# Variants of an antibody Fv against a SnoaL-like domain-containing protein

The target was a SnoaL-like domain-containing protein from Streptosporangiales.

Target sequence: MTSLNFSRLHPALDRQLAALAARDLDGLLANYSPDAVVVRFDRTADGEAEIREMFADYMALEPELVELVHYAETDDVIFYRAVMSLAGTAYCTLGTLVLREGRIWRQTAAVETG

Starting Fv, numbered sequentially along each chain: VH: QVQLQESGPGLVKPSETLSLTCTVSGFSPTHFWIHWVRQAPGKGLEWLGVIEVRGSTLYNTPFTSRLTISVDTSKNQFSLKLSSVTAADTAVYYCARYDLSKFDHWGQGTLVTVSS VL: EIVLTQSPDFQSVTPKEKVTITCRASQSVSIFLHWYQQKPDQSPKLLIKHASILASGIPSRFSGSGSGTDFTLTINSLEAEDAATYYCQQGKSQILTFGQGTKLEIK

Folding the sequences together gives this model.
Amino acid sequence: MTSLNFSRLHPALDRQLAALAARDLDGLLANYSPDAVVVRFDRTADGEAEIREMFADYMALEPELVELVHYAETDDVIFYRAVMSLAGTAYCTLGTLVLREGRIWRQTAAVETG
Amino acid sequence: QVQLQESGPGLVKPSETLSLTCTVSGFSPTHFWIHWVRQAPGKGLEWLGVIEVRGSTLYNTPFTSRLTISVDTSKNQFSLKLSSVTAADTAVYYCARYDLSKFDHWGQGTLVTVSS
Amino acid sequence: EIVLTQSPDFQSVTPKEKVTITCRASQSVSIFLHWYQQKPDQSPKLLIKHASILASGIPSRFSGSGSGTDFTLTINSLEAEDAATYYCQQGKSQILTFGQGTKLEIK
Repeated sequence: MTSLNFSRLHPALDRQLAALAARDLDGLLANYSPDAVVVRFDRTADGEAEIREMFADYMALEPELVELVHYAETDDVIFYRAVMSLAGTAYCTLGTLVLREGRIWRQTAAVETG
Repeated sequence: QVQLQESGPGLVKPSETLSLTCTVSGFSPTHFWIHWVRQAPGKGLEWLGVIEVRGSTLYNTPFTSRLTISVDTSKNQFSLKLSSVTAADTAVYYCARYDLSKFDHWGQGTLVTVSS
Repeated sequence: EIVLTQSPDFQSVTPKEKVTITCRASQSVSIFLHWYQQKPDQSPKLLIKHASILASGIPSRFSGSGSGTDFTLTINSLEAEDAATYYCQQGKSQILTFGQGTKLEIK
């Protein structure tokens, strides 16, 4: 399977990746709708304050994109499988972003551990 | 302020059912998994089980026949019942909030003594 | 079941000394290994998360390292308030387990 060219990604995903790389929590949160919800198997973050807390913890793992393995999009849905470095170890991650007015309105995320 | 507080009777007779509640505040009980952990006097920590946001449970193997964990989200309460108790069930019981493989907040714990 | 074995079980140490506690897992837990401090008559407190990351409010004299099966908690200059029992915990498996604990006493 061929890696994707990151310079051709949906602008919403580009902004997410840029904010993560810069450890810019305020910039990251600006990409979300005020009523956004992020769902993981073990945790749901509803609204700006909870999403901020969730991503503050995530950024402490120093996430870095290693490879974007799969990528699919429509006008308002982004679906990805990526290899992310978390605390120096590579993990397969899977997620969906659902957009409204250019901002993330709903998101799922998972780290595959085995 | 994230808070968890366990409560229940301090004394339970052998063969009866131990029943505890964990009252939470500062977060939604539907947004985090809650686990139960116990510690016998002078001993280490023993994981008992977890309840997921929709009420599904997973129990540690020794307790699968005796343990029931439940939640009442309208009351911000989680409950633990352990049936057929013996002196070996004497312990401090904790509830703890799970976040990405770890426990970020713990209750104060409540001691339950099993004695005739 | 993933068994965590800590070493030592008990250590009596002098203030200002460097203390090293180890945790060995029976199979790989990747970075999903965490450390807790439990002072007498208190609940456990998260100390180190994901093997090496200090939890909020934890002094910089604490550090953690390792991945896979071998993990180390280090206290670089021990203080009297560090007298406690330390536990490692793995969250890789659905069934969570704790190490047996390491009790530190201050001389």

All structures and binding effects reported here were predicted by computation, and none was measured experimentally.

## Round 1: light S30→E

Under light S30→E, predicted binding was better than with the starting design. In CDR-L1, serine had formed a hydrogen bond with target Y91. Glutamate kept that bond and also lay against the tyrosine, so its greater length probably helped. Elsewhere, heavy D104 came near the like-charged target E53. This variant became the reference, the design on which further replacements were made and judged.

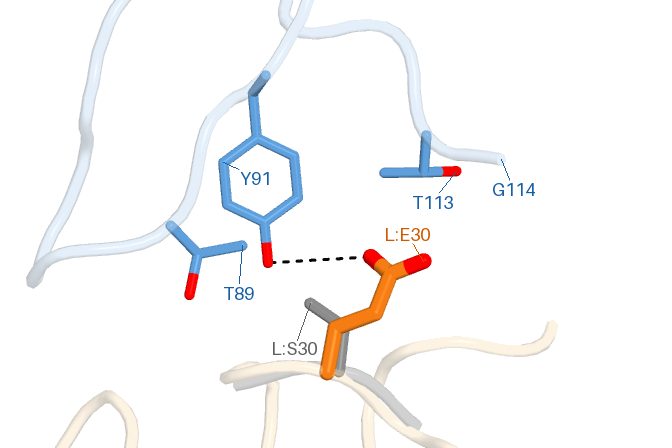
Light S30→E with target T89, Y91, T113 and G114, showing the old side chain in gray, the new one in orange and target residues in blue. Only one of the repeated predictions is pictured each time, with dashes for its possible hydrogen bonds; the description keeps to bonds found in a majority of the models.

## Round 2: light E30→I

Light E30→I was examined next, and modelled binding was greatly diminished by it. No reliable pose was obtained, so the new contacts could not be described. Isoleucine's side chain cannot make the hydrogen bond that serine and glutamate made with target Y91, which offered a tentative explanation. Light E30 was retained.

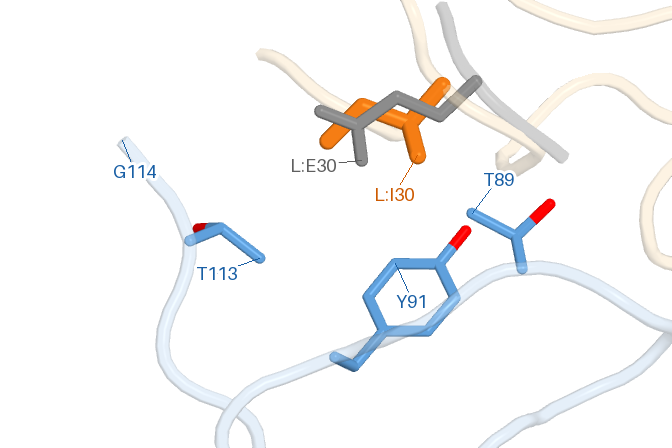
Light E30→I with target T89, Y91, T113 and G114.

## Round 3: heavy L100→F

With heavy L100→F, predicted binding improved greatly. This CDR-H3 position kept its backbone hydrogen bond to target D42, while the new ring reached target L61 on a helix and V111 on a strand. Covering these hydrophobic side chains probably drove the gain. Heavy K102 lost a salt bridge to target D57, and heavy D104 was no longer near target E53. The variant became the reference.

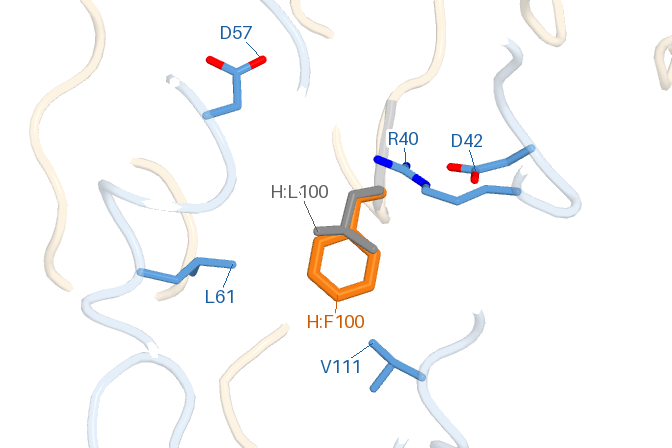
Heavy L100→F with target R40, D42, D57, L61 and V111.

## Round 4: light I31→R

Under light I31→R, computed binding was worse. The CDR-L1 isoleucine had rested against target A87 and Y91, whereas arginine contacted and hydrogen-bonded to target T89. The hydrogen bond from light E30 to target Y91 disappeared, as did the salt bridges from heavy R97 to target E53 and from light K49 to target D57. The new bond apparently did not offset these losses, and the reference stood.

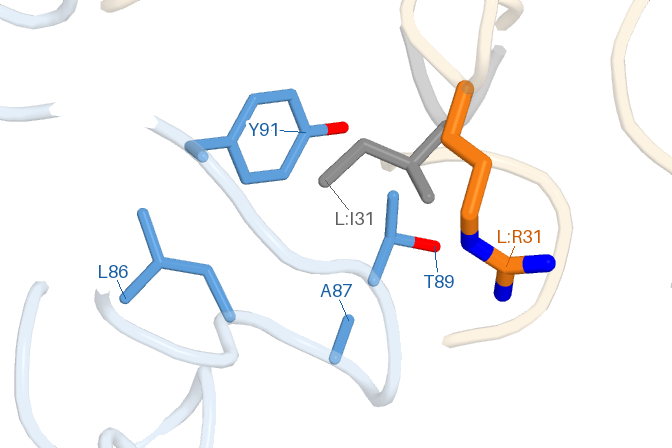
Light I31→R with target L86, A87, T89 and Y91.

## Round 5: heavy W33→H and light F32→M

Heavy W33→H and light F32→M were examined together, and predicted binding was enhanced. In CDR-H1, histidine stayed against target D42 but gave up tryptophan's contact with target F41 and its hydrogen bond to that residue's backbone. In CDR-L1, methionine still touched target Y91 but no longer T113.

Heavy K102 regained its salt bridge to target D57, the light I31 backbone hydrogen-bonded to target Y91, and light K92 touched target T113, although heavy D99 fitted less closely against target R43. The smaller side chains may have let their neighbours settle, but neither replacement could be credited alone. Both entered the reference.

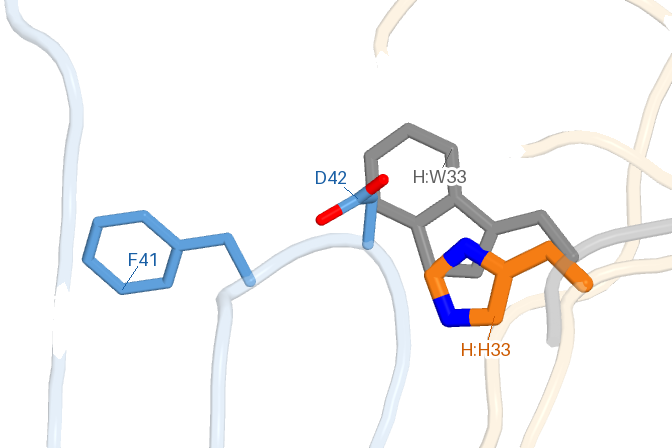
Heavy W33→H with target F41 and D42.

## Round 6: heavy F100→D

With heavy F100→D, modelled binding suffered severely. The backbone hydrogen bond to target D42 survived, but the ring's contacts with target L61 and V111 were gone. Light I31 also parted from target L86, and light K92 from target T113. A short, charged side chain appeared poorly suited to this hydrophobic patch, so heavy F100 was kept.

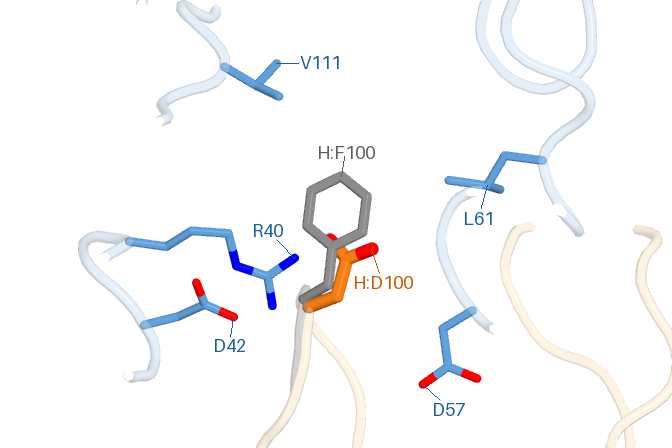
Heavy F100→D with target R40, D42, D57, L61 and V111.

## Round 7: heavy Y98→K

Under heavy Y98→K, binding was predicted to be worse. The CDR-H3 tyrosine had lain against target D42 in a loop. Lysine, despite its complementary charge, found no stable target contact, and heavy F100 lost touch with target L61. The ring's shape seemed more useful here than a positive charge, and the reference was unchanged.

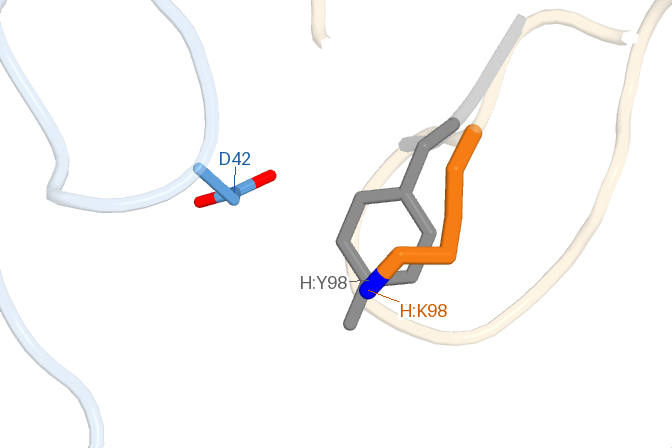
Heavy Y98→K with target D42.

## Round 8: heavy H31→Y

When heavy H31→Y was examined, computed binding was diminished. Both residues at this CDR-H1 position rested against target T44 and D46 and formed a backbone-to-backbone hydrogen bond with T44. Tyrosine, however, exchanged histidine's hydrogen bond to target E50 for one to target D46, apparently a poorer arrangement. The replacement was dropped.

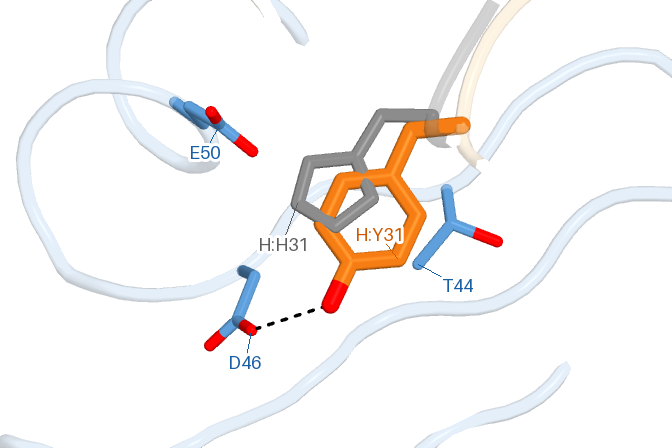
Heavy H31→Y with target T44, D46 and E50.

## Round 9: heavy E52→K and heavy Y98→M

With heavy E52→K and heavy Y98→M combined, predicted binding suffered. Heavy position 52, in CDR-H2, had no lasting target contact before or after. Methionine only grazed target D42, where tyrosine had fitted closely. This agreed with a preference for a ring at heavy 98, although an indirect effect of the charge reversal could not be excluded. Neither replacement was kept.

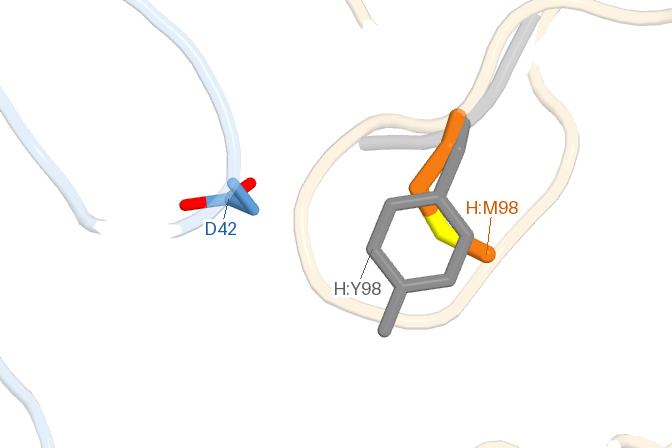
Heavy Y98→M with target D42.

## Round 10: heavy K102→R and light E30→N

Under heavy K102→R and light E30→N, modelled binding was far worse. Arginine preserved the CDR-H3 salt bridge to target D57. Asparagine stayed against target Y91 but lacked glutamate's hydrogen bonds to that residue and to the backbone of target G114. Contacts also lapsed between heavy F100 and target V111, light I31 and target L86, and light M32 and target Y91. The missing bonds, the bulkier arginine or both may have been responsible. The reference stood.

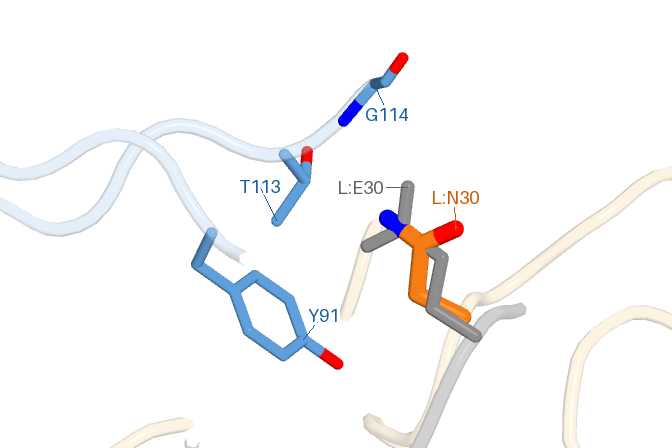
Light E30→N with target Y91, T113 and G114.

## Round 11: light H50→I

Light H50→I was examined, and it sharply diminished predicted binding. Both side chains at this CDR-L2 position touched target L61, so the direct contact did not explain the result. Heavy F100, however, lost its own contact with target L61, and heavy K102 its salt bridge to target D57. The branched isoleucine may have unsettled CDR-H3, and the histidine was retained.

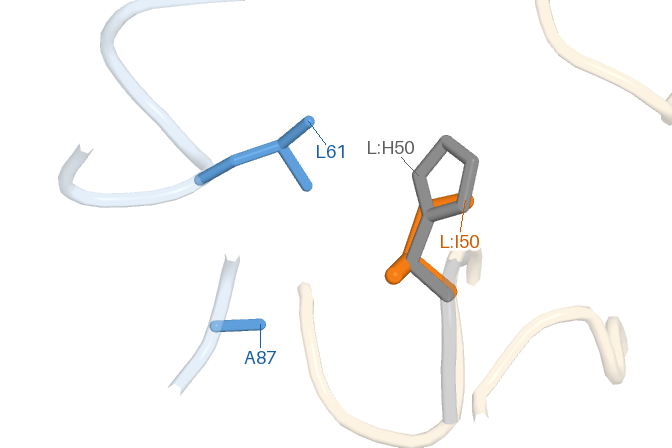
Light H50→I with target L61 and A87.

## Round 12: heavy R97→Q

In the case of heavy R97→Q, computed binding suffered greatly. The CDR-H3 arginine had formed a salt bridge with target E53 on a helix, while neutral glutamine made no persistent target contact. Heavy D99 also lay close to target E53, so an attraction had probably given way to a repulsion. The replacement was discarded.

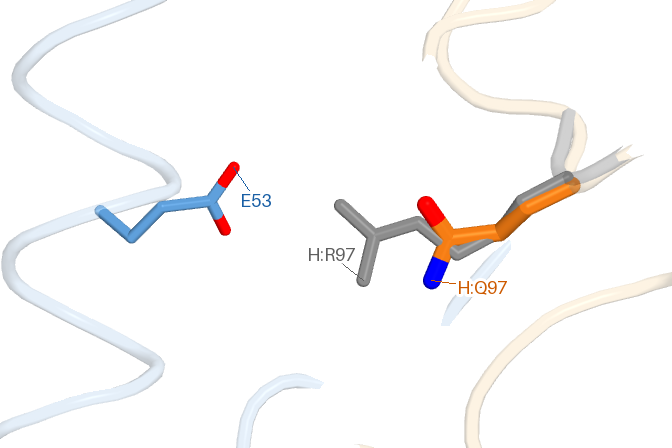
Heavy R97→Q with target E53.

## Round 13: heavy R97→K

Under heavy R97→K, predicted binding was worse. Lysine likewise failed to hold the salt bridge, and heavy D99 again sat near target E53. The retained positive charge may explain why the loss was smaller than with glutamine, but the bridge seemed to need arginine's reach and broad guanidinium group. Heavy R97 remained in the reference.

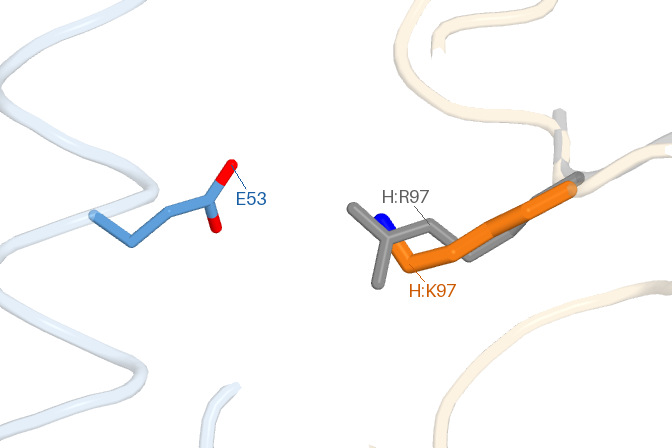
Heavy R97→K with target E53.

## Round 14: heavy F32→Q

Heavy F32→Q was examined, and modelled binding was diminished by it. Both side chains at this CDR-H1 position lay against target R43, so the contacts gave no clear cause. An aromatic face may support an arginine better than a flexible amide does. The phenylalanine was kept.

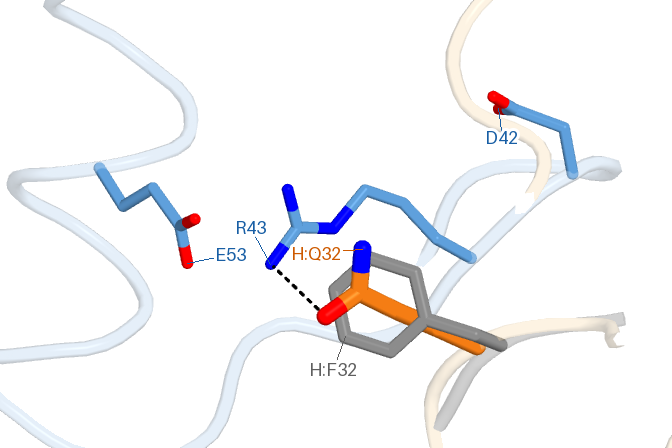
Heavy F32→Q with target D42, R43 and E53.

## Round 15: heavy F32→S and light I31→F

With heavy F32→S and light I31→F, predicted binding suffered severely. Serine only brushed target D42 and R43, and heavy R97 came near the like-charged target R43. The new light-chain phenylalanine touched target L61, A87 and Y91, but lost isoleucine's contact with target L86 and the backbone hydrogen bond to target Y91. Heavy F100 also left target V111, and light M32 left target Y91. Too little bulk at one site and too much at the other may both have contributed. Neither replacement was kept.

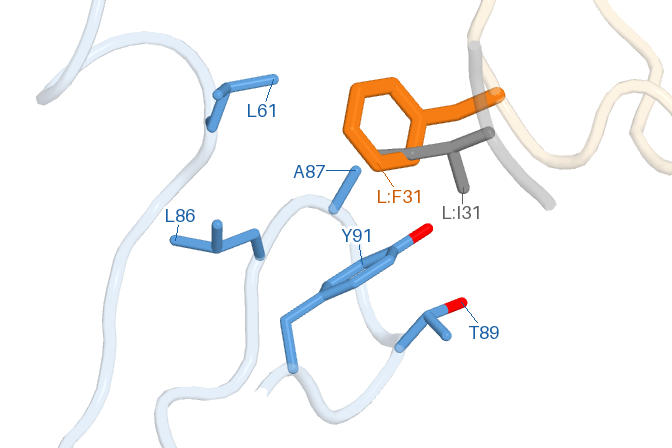
Light I31→F with target L61, L86, A87, T89 and Y91.

## Round 16: heavy H31→L

Under heavy H31→L, computed binding was far worse. Leucine preserved the backbone pairing with target T44 and the contacts with target T44 and D46, but could not hydrogen-bond to target E50. Tyrosine, which had formed a substitute bond, had cost less, suggesting that side-chain hydrogen bonding mattered beside these acidic residues. The reference was unchanged.

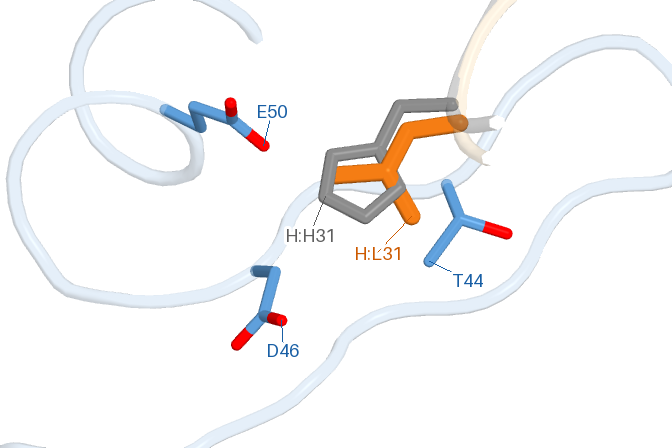
Heavy H31→L with target T44, D46 and E50.

## Round 17: heavy F32→Y and light K92→F

Heavy F32→Y and light K92→F were examined together, and predicted binding was greatly diminished. Tyrosine remained against target R43 and added hydrogen bonds to target R43 and E53. In CDR-L3, phenylalanine touched target T113 as lysine had. The contacts did not explain the decline, which could not be assigned to either replacement. Both were dropped.

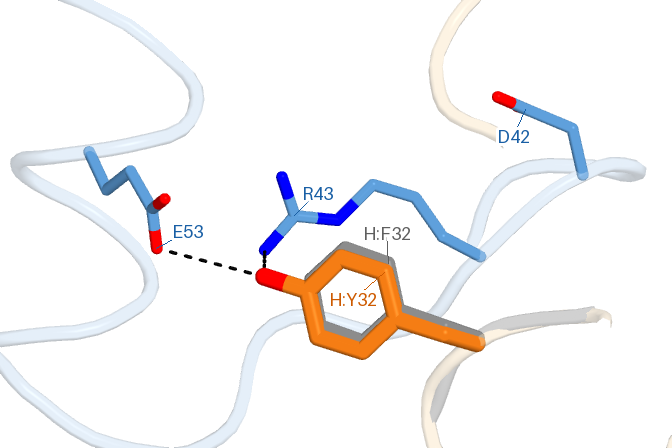
Heavy F32→Y with target D42, R43 and E53.

## Final design

The best design was the reference from round 5, carrying heavy W33→H, heavy L100→F, light S30→E and light F32→M. Its predicted binding was far better than that of the starting Fv, and its interface was modelled with confidence.

Final sequence: VH: QVQLQESGPGLVKPSETLSLTCTVSGFSPTHFHIHWVRQAPGKGLEWLGVIEVRGSTLYNTPFTSRLTISVDTSKNQFSLKLSSVTAADTAVYYCARYDFSKFDHWGQGTLVTVSS VL: EIVLTQSPDFQSVTPKEKVTITCRASQSVEIMLHWYQQKPDQSPKLLIKHASILASGIPSRFSGSGSGTDFTLTINSLEAEDAATYYCQQGKSQILTFGQGTKLEIK

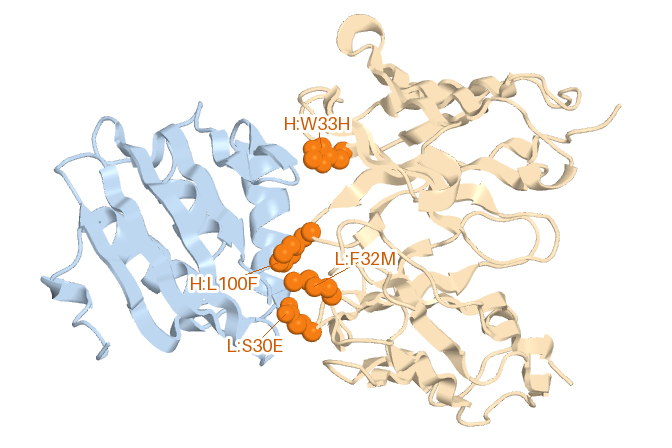
The whole final complex, with the target in pale blue, the binder in pale orange and side chains differing from the start as orange spheres.

## What the predictions favored

In CDR-H3, the predictions favored a large hydrophobic ring at heavy 100 to cover target L61 and V111, arginine at heavy 97 to reach target E53, and tyrosine at heavy 98 against target D42. The final interface also held salt bridges from heavy D99 to target R40 and R43, and from heavy K102 and the framework residue light K49 to target D57, although none of these binder residues was varied alone. In CDR-H1, histidine was preferred at heavy 31, where it bonded to target E50, and phenylalanine at heavy 32, against target R43.

On the light chain, the predictions favored glutamate at position 30 for hydrogen bonds to target Y91 and the G114 backbone, isoleucine at 31 against target L86 and Y91, and histidine at 50 beside target L61. Heavy H33 and light M32 were supported only as a pair.

The changes to avoid were charged side chains in place of heavy F100, heavy Y98 or light I31, aliphatic ones in place of heavy H31, light E30 or light H50, and shorter ones in place of heavy R97. New hydrogen bonds did not guarantee better predicted binding, and many unfavorable replacements disturbed contacts beyond their own position.